# Designing a minibinder against a pentapeptide repeat protein

The target is a pentapeptide repeat-containing protein from Bacillota.

Target sequence: MKLIEPKLSYIEKTTFDECLKEMKFQDIHIDENYEREMNLDHLTFDGCLFENIDFNTIQLNHIDLIDVTFDKCDLSNQNFDHQYLNRVQFKNCKLTGTTFIETNLKDVLFENCQGRYSNYASSSLQNVYFKHTDLQEASFYDTHCKKIELKDTSLIRCELTSLHHKGLDVSSCQIQGALFDLQSLKNLVINDFQAVDLIGILGVKVK

Starting minibinder sequence: MDEELREKLNKYLRERAKTEIFRSGLPVTGRPPRLVVAALRVEGDRATAVVESEDGEERFELEVDITNPRRPKVTSVRRL

Predicted starting complex, target first:
């Protein structure tokens, strides 16, 4: 899959404290944590590189992401629900319990992420790539995929019912216990070993 | 009208319950379950839902604030 990458040609190194003076996160590179409690609300991160940041004390509310890279960040239990993400990369991130419910994702990469219990329910995915990512227990319930790719990604016990896709390929994925329905199975691309696990949805027993 | 609200709450819970149970930190005795909404009661600006694993071994009660029914919000989770 060919993704449009974040446009980060003009970023300059700064701190959260500097950005908070004008409440503006544009064309910046932050690699120093903010150690106090903070609530960021109704902002756009535009042209941002966050490197090695723990967002545990930073609550993100109603934040759109345009041209953003998170590298080695902890974004556990953050809410990107109902937002817009365009040209975003999550690399080496912890996304445990992070939500993207009813979120529009376009040209988004998840690479080498810990995404257990992450939630993409009712989201719209256009050119989204999950690579070497742990999505165990994640949800894609009623998610609409125009273009999505999965490579070497765990979908163990993942919720995939009502997923809308056109030929999603899970053949490189672990799918034990993943929940499919007839809609999400249609045109699904699988490997031989996965076929036995999936036929049980039709009530077929394999001896 | 009440039927429409119930359908919206069922969809909201299908989307969100697993996240809220996970974030609550409640202990589970096994693997995180496949969850269904087993019961839903609406009372004014609140709703109470029973969410359970498909095998019935894990059961949770979720309280939902529906003061604005277009933006429901889970306010508590407890194990039954």
């Amino acid at each position: 899959m060919k993704l449009i990458e974040p446009k980060l040609s003009y970023i300059e190194k700064t701190t959260f404290d500097e950005c908070l003076k004008e409440m503006k996160f544009q064309d910046i590179h932050i690699d120093e944590n903010y150690e106090r409690e903070m609530n960021l609300d109704h902002l756009t991160f535009d042209g941002c590189l966050f490197e090695n940041i723990d967002f545990n004390t930073i609550q993100l509310n109603h934040i759109d992401l345009i041209d953003v890279t998170f590298d080695k960040c902890d974004l556990s239990n953050q809410n990107f629900d109902h937002q817009y993400l365009n040209r975003v990369q999550f690399k080496n991130c912890k996304l445990t319990g992070t939500t993207f419910i009813e979120t529009n994702l376009k040209d988004v990469l998840f690479e080498n992420c810990q995404g257990r219990y992450s939630n993409y329910a009712s989201s719209s995915l256009q050119n989204v790539y999950f690579k070497h990512t742990d999505l165990q227990e994640a949800s894609f319930y009623d998610t609409h995929c125009k273009k999505i790719e999965l490579k070497d990604t765990s979908l163990i016990r993942c919720e995939l019912t009502s997923l809308h896709h056109k030929g999603l390929d899970v053949s490189s994925c672990q799918i034990q216990g993943a929940l499919f329905d007839l809609q999400s199975l249609k045109n699904l691309v699988i490997n031989d070993f996965q076929a036995v696990d999936l036929i049980g949805i039709l009530g077929v027993k394999v001896k | 009208m009440d039927e429409e609200l119930r359908e919206k709450l069922n969809k909201y819970l299908r989307e969100r319950a697993k996240t809220e149970i996970f974030r609550s930190g409640l202990p589970v005795t096994g693997r995180p379950p496949r969850l269904v909404v087993a019961a839903l009661r609406v009372e004014g600006d609140r709703a109470t839902a029973v969410v359970e694993s498909e095998d019935g071994e894990e059961r949770f009660e979720l309280e939902v604030d529906i003061t604005n029914p277009r933006r429901p919000k889970v306010t508590s989770v407890r194990r039954l």

All structures and binding effects described here are computed predictions, not measurements.

## Trial 1

Problem: How does the starting binder fare with R16E/R31E/P32M?

Solution: It ranks far lower, with no reliable pose. In the parent sequence, helix residue R16 forms a salt bridge with target D81, while loop residues R31 and P32 lie by target R157 and E137. Glutamate at 16 could repel D81, but the three substitutions cannot be judged separately.

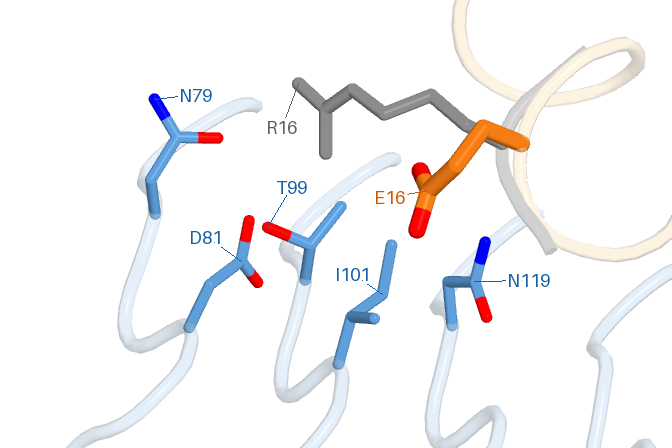
R16E overlaid on the parent pose, with the old side chain gray, the new one orange, and target residues including D81 and I101 blue. Dashes in these pictures mark polar contacts in a single prediction; a bond that most other predictions lack is treated as absent in the text.

## Trial 2

Problem: What does F22E do in the binder's first helix?

Solution: The predicted effect is strongly negative, and no convincing complex emerges. F22 rests against target T96, G97 and Y117. Replacing its broad nonpolar ring with a charge probably removes an anchor.

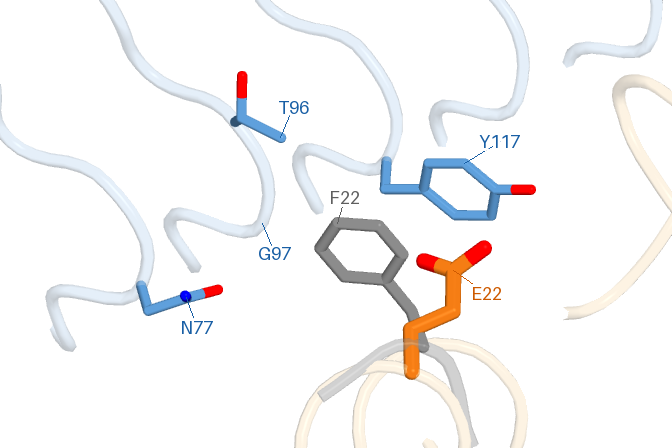
F22E overlaid on the parent pose, near target T96, G97 and Y117.

## Trial 3

Problem: How does K11R/E15A/R31P compare with the parent sequence?

Solution: It underperforms badly in silico. R11 loses lysine's bonds to target S122 and D142, A15 no longer reaches target I101, A121 or S122, and P31 only grazes the surface. Any of these losses could contribute.

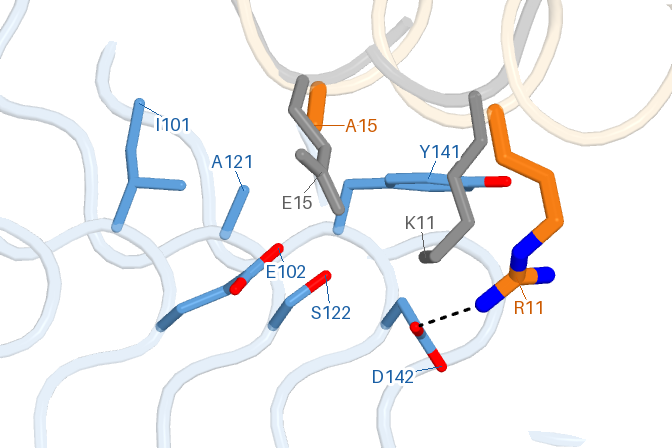
E15A and K11R near target I101, A121, S122 and D142.

## Trial 4

Problem: What follows from R14W/E15Q/R23G, all in the first helix?

Solution: The variant ranks much lower and has no dependable pose. It removes both the R14 salt bridge to target E159 and the R23 hydrogen bonds to target N77, N79 and G97. With E15 also changed, the cause remains unresolved.

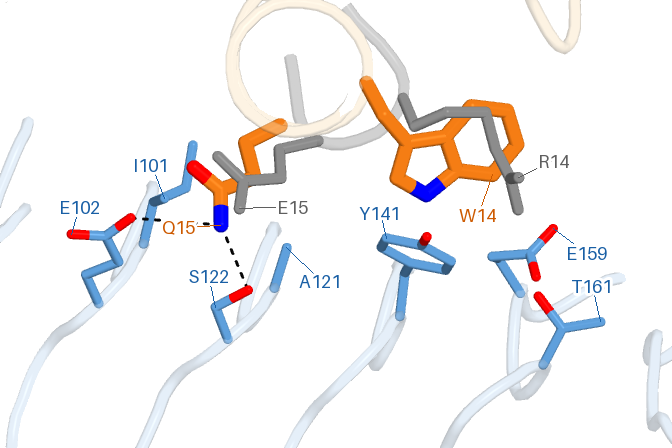
E15Q and R14W near target S122, Y141 and E159.

## Trial 5

Problem: Does P32E in the binder's loop matter?

Solution: The predicted effect is neutral, so the parent sequence stays. Proline barely reaches target E137, and glutamate only brushes target R157 and L179. Nearby, binder G30 gains a backbone hydrogen bond to R157 as binder R31 loses contact with it.

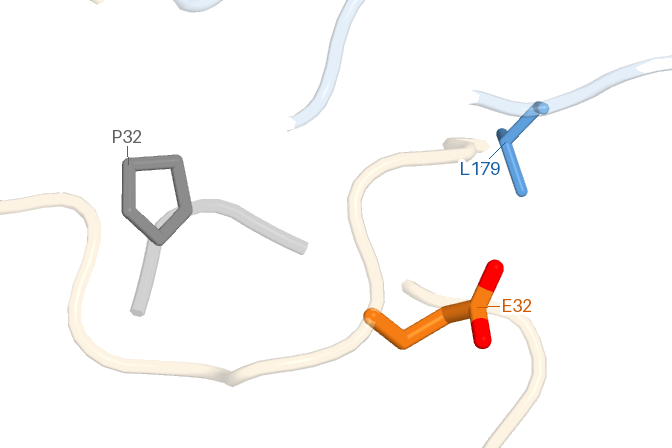
P32E near target L179, with the old binder overlaid on the new pose.

## Trial 6

Problem: What about P32V at the same position?

Solution: It ranks about level and is not kept. Valine makes no lasting target contact, and a new hydrogen bond from binder R16 to target N79 brings no clear benefit. Position 32 appears peripheral.

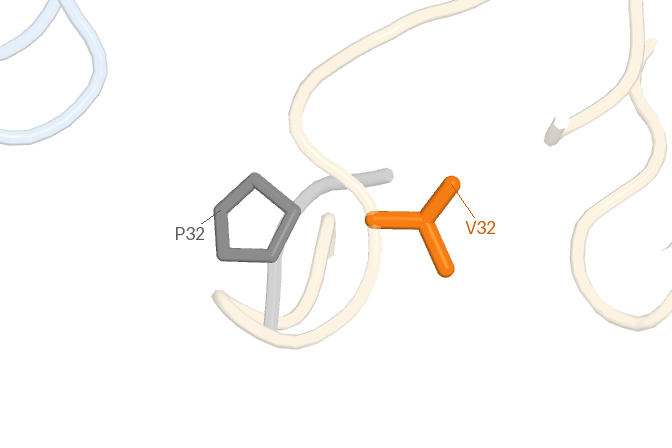
P32V, with the old binder overlaid on the new pose and no target residue close enough to draw.

## Trial 7

Problem: How does the loop respond to R31L?

Solution: The variant outperforms in silico and becomes the parent sequence. R31 holds a positive charge beside target R157, whereas leucine packs against target Y117 and bonds to R157 through its backbone. Binder P33 also settles against target E159 and L179. Less repulsion and added nonpolar packing plausibly explain the gain.

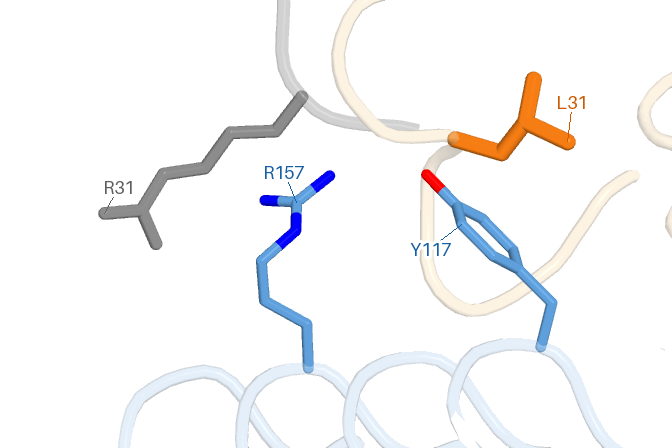
R31L near target Y117 and R157, with the old binder overlaid on the new pose.

## Trial 8

Problem: What happens with E15L in the first helix?

Solution: The predicted effect is positive, and L15 is carried forward. E15 sits against target I101, A121 and Y141, close to the like-charged E102. Leucine keeps that packing, extends it to target E102 and S122, and retains the backbone hydrogen bond to target N119. Filling this site without a charge seems to outweigh the lost hydrogen bonds from E15 to S122 and from binder R14 to target T161.

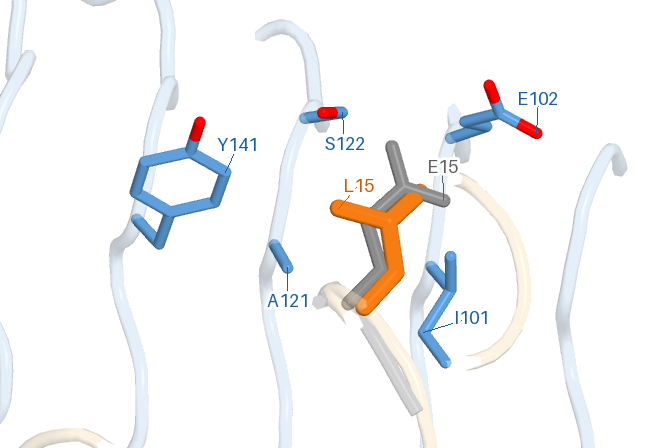
E15L among target I101, E102, A121, S122 and Y141.

## Trial 9

Problem: What does R16T do one residue along the helix?

Solution: It ranks lower. Arginine bonds to target N79 and D81 and lies against I101, while threonine only skims I101 and N119. Binder R23 also loses its bond to N79. Despite new contacts from binder K18 and T19, the site appears to need arginine's reach and charge.

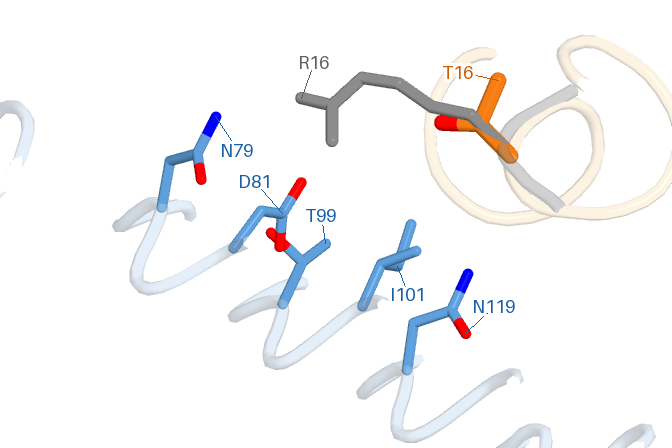
R16T near target N79, D81 and I101.

## Trial 10

Problem: How does G30P/A39S/V51I fare, spanning the loop and two strands?

Solution: It ranks higher, and all three substitutions join the parent sequence. Proline packs against target E137 and R157, which glycine hardly reaches, and may stiffen the loop. Positions 39 and 51 have no steady target contact before or after, but could affect the fold, so P30 cannot take sole credit.

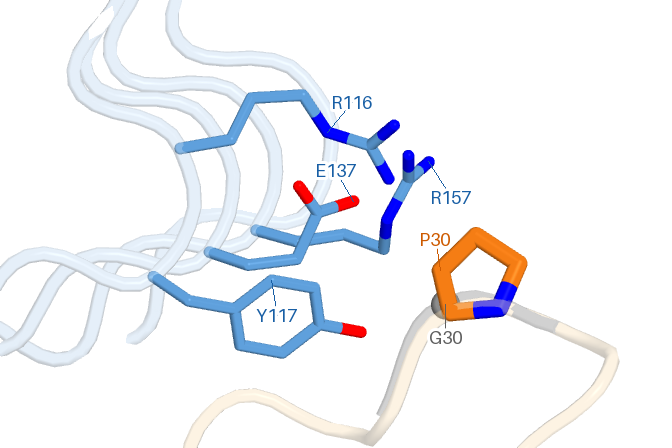
G30P near target Y117, E137 and R157.

## Trial 11

Problem: What is the effect of L15G?

Solution: The predicted effect is large and negative. The backbone hydrogen bond to target N119 survives, but all of leucine's packing disappears, and binder K11 switches from target E102 to D142. Glycine probably leaves a gap and may also loosen the helix.

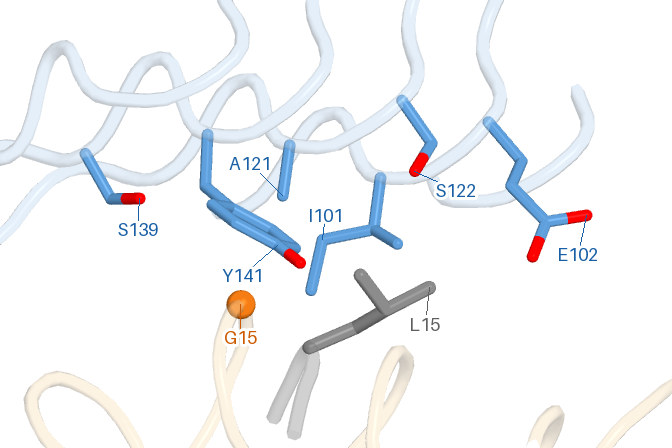
L15G among target I101, A121, S122 and Y141.

## Trial 12

Problem: How does L15P/K18R/L31R compare?

Solution: It underperforms severely in silico, without a trustworthy pose. It removes the favored leucines at 15 and 31 and alters K18, which contacts target Y117 and E137. Proline could also kink the helix, though no single cause is isolated.

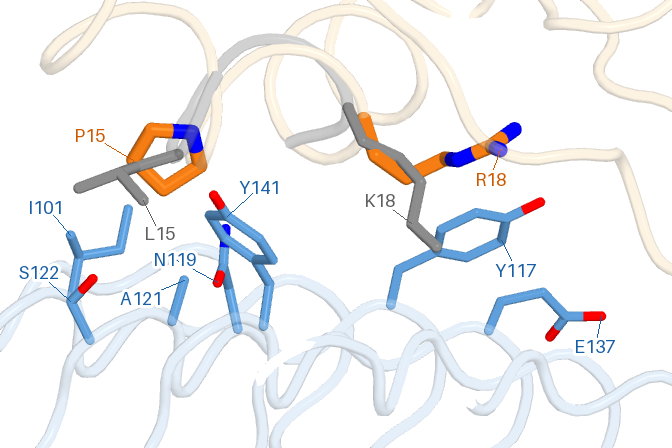
L15P and K18R overlaid on the parent pose, near target Y117, E137 and Y141.

## Trial 13

Problem: What does K18I do in the first helix?

Solution: It ranks lower. Lysine lies along target Y117 and hydrogen-bonds to the E137 backbone, whereas isoleucine merely grazes target N119. Binder P30, L31 and P33 lose contacts too, suggesting that lysine helps seat the loop.

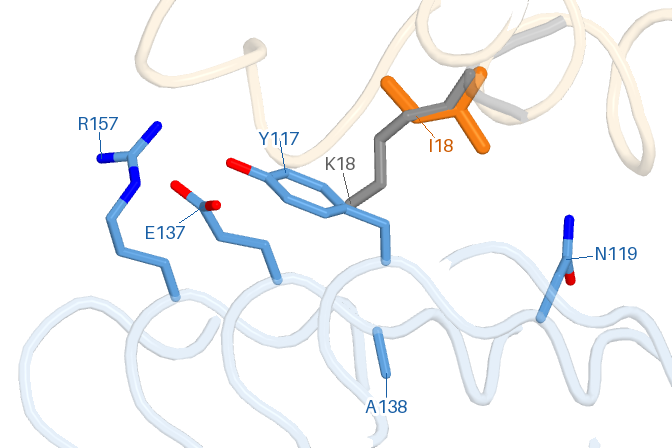
K18I near target Y117, N119 and E137.

## Trial 14

Problem: How does the helix respond to R14N?

Solution: The predicted effect is negative. Arginine packs against target Y141 and forms a salt bridge with E159. The shorter, neutral asparagine keeps neither interaction, and binder P30 and P33 also lose some packing.

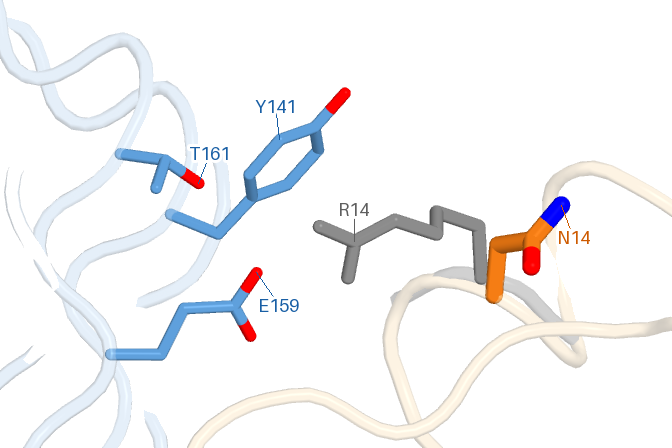
R14N near target Y141, E159 and T161.

## Trial 15

Problem: What about an aromatic ring there, with R14Y?

Solution: It ranks far lower. Tyrosine keeps contact with target Y141 but lacks the salt bridge, and binder L15 loses its packing against target E102 and A121. The ring may disturb the helix's fit.

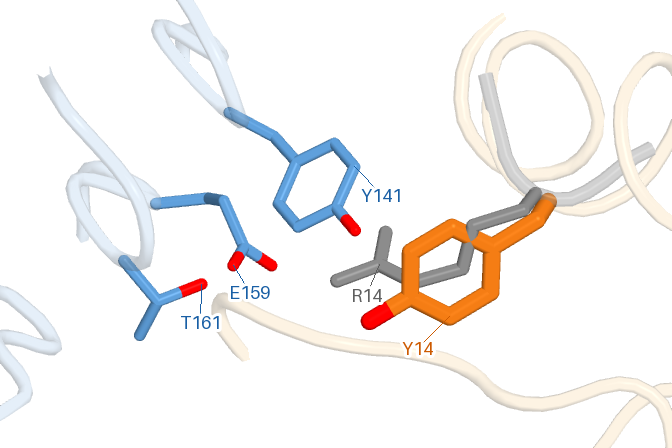
R14Y near target Y141, E159 and T161.

## Trial 16

Problem: How does R14W fare on its own?

Solution: It underperforms by a wide margin in silico. Tryptophan also rests on target Y141, while binder L15 loses contact with target E102. All three replacements forfeit the salt bridge to target E159, which suggests that charge matters. Both rings rank further down than asparagine, so bulk may add a penalty.

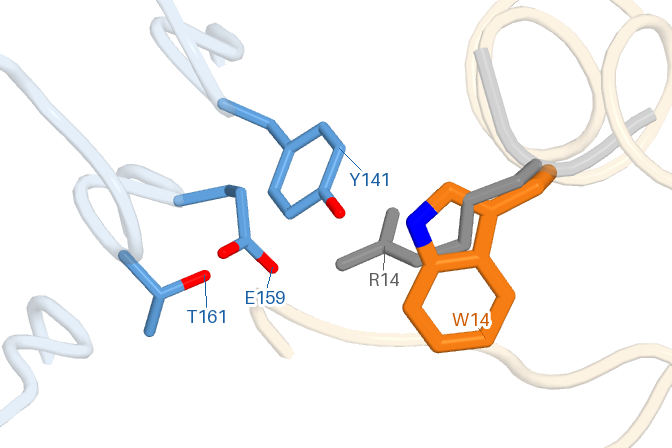
R14W near target Y141, E159 and T161.

## Trial 17

Problem: What follows from L15I, which swaps leucine for its isomer?

Solution: The variant ranks lower. Isoleucine still packs against target I101, A121 and Y141 but misses E102 and S122, and binder K11 loses its salt bridge to E102. Branching nearer the backbone apparently fits less well, so shape seems to matter alongside hydrophobicity.

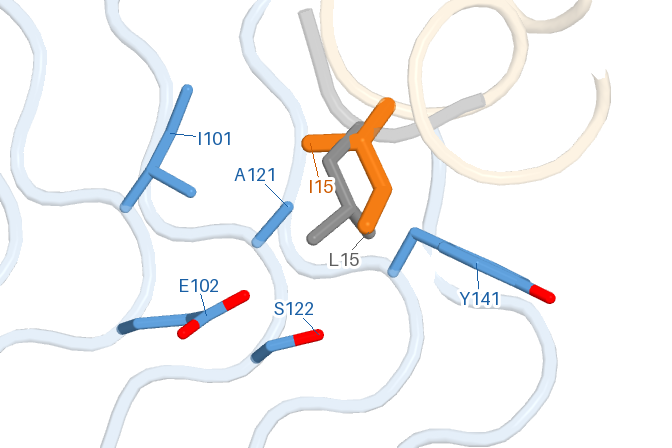
L15I among target I101, E102, A121, S122 and Y141.

## Trial 18

Problem: What does R23N do toward the end of the first helix?

Solution: The predicted effect is sharply negative. Arginine hydrogen-bonds to target N79 and to the backbones of N77, Q78 and G97. Asparagine, though polar, only brushes N77 and G97 and is probably too short to sustain this network.

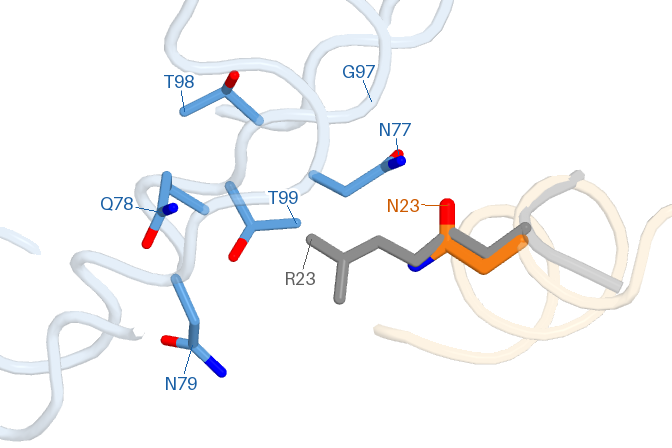
R23N near target N77, Q78, N79 and G97.

## What this target wants from a binder

The best design, from trial 10, carries E15L/G30P/R31L/A39S/V51I. It ranks far higher than the start, and its interface is predicted with confidence.

Final sequence: MDEELREKLNKYLRLRAKTEIFRSGLPVTPLPPRLVVASLRVEGDRATAVIESEDGEERFELEVDITNPRRPKVTSVRRL

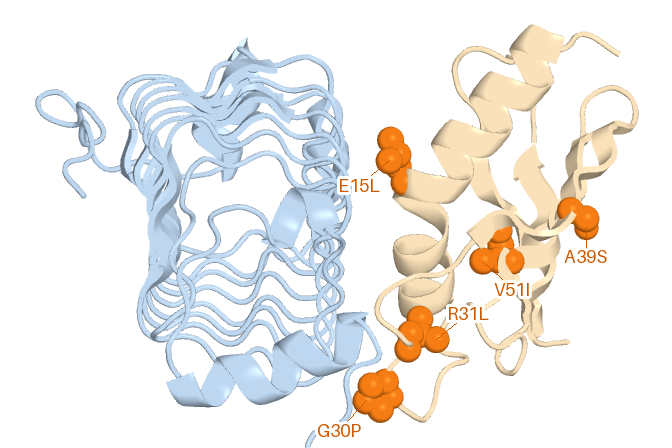
The final complex, with the target pale blue, the binder pale orange, and side chains that differ from the start as orange spheres.

The predictions favor a helix that combines fitted nonpolar side chains with long basic ones. Binder L15 fills the site around target I101, A121 and Y141, and binder F22 covers target T96, G97 and Y117. Binder R14 and R16 pair with target E159 and D81, K18 reaches the target E137 backbone, and R23 bonds into the target loops around N77 and G97. Binder K11 and T19 add bonds to target E102 and N119, though neither is tested alone.

In the binder's loop, the predictions favor leucine at 31 against target Y117. P30 adds packing but is supported only together with S39 and I51. Position 32 tolerates both glutamate and valine.

The predictions argue against like charges at 15 and 31, beside target E102 and R157. They also disfavor glycine or isoleucine at 15, glutamate at 22, aromatic rings at 14, and shorter, uncharged replacements for the basic residues at 14, 16, 18 and 23.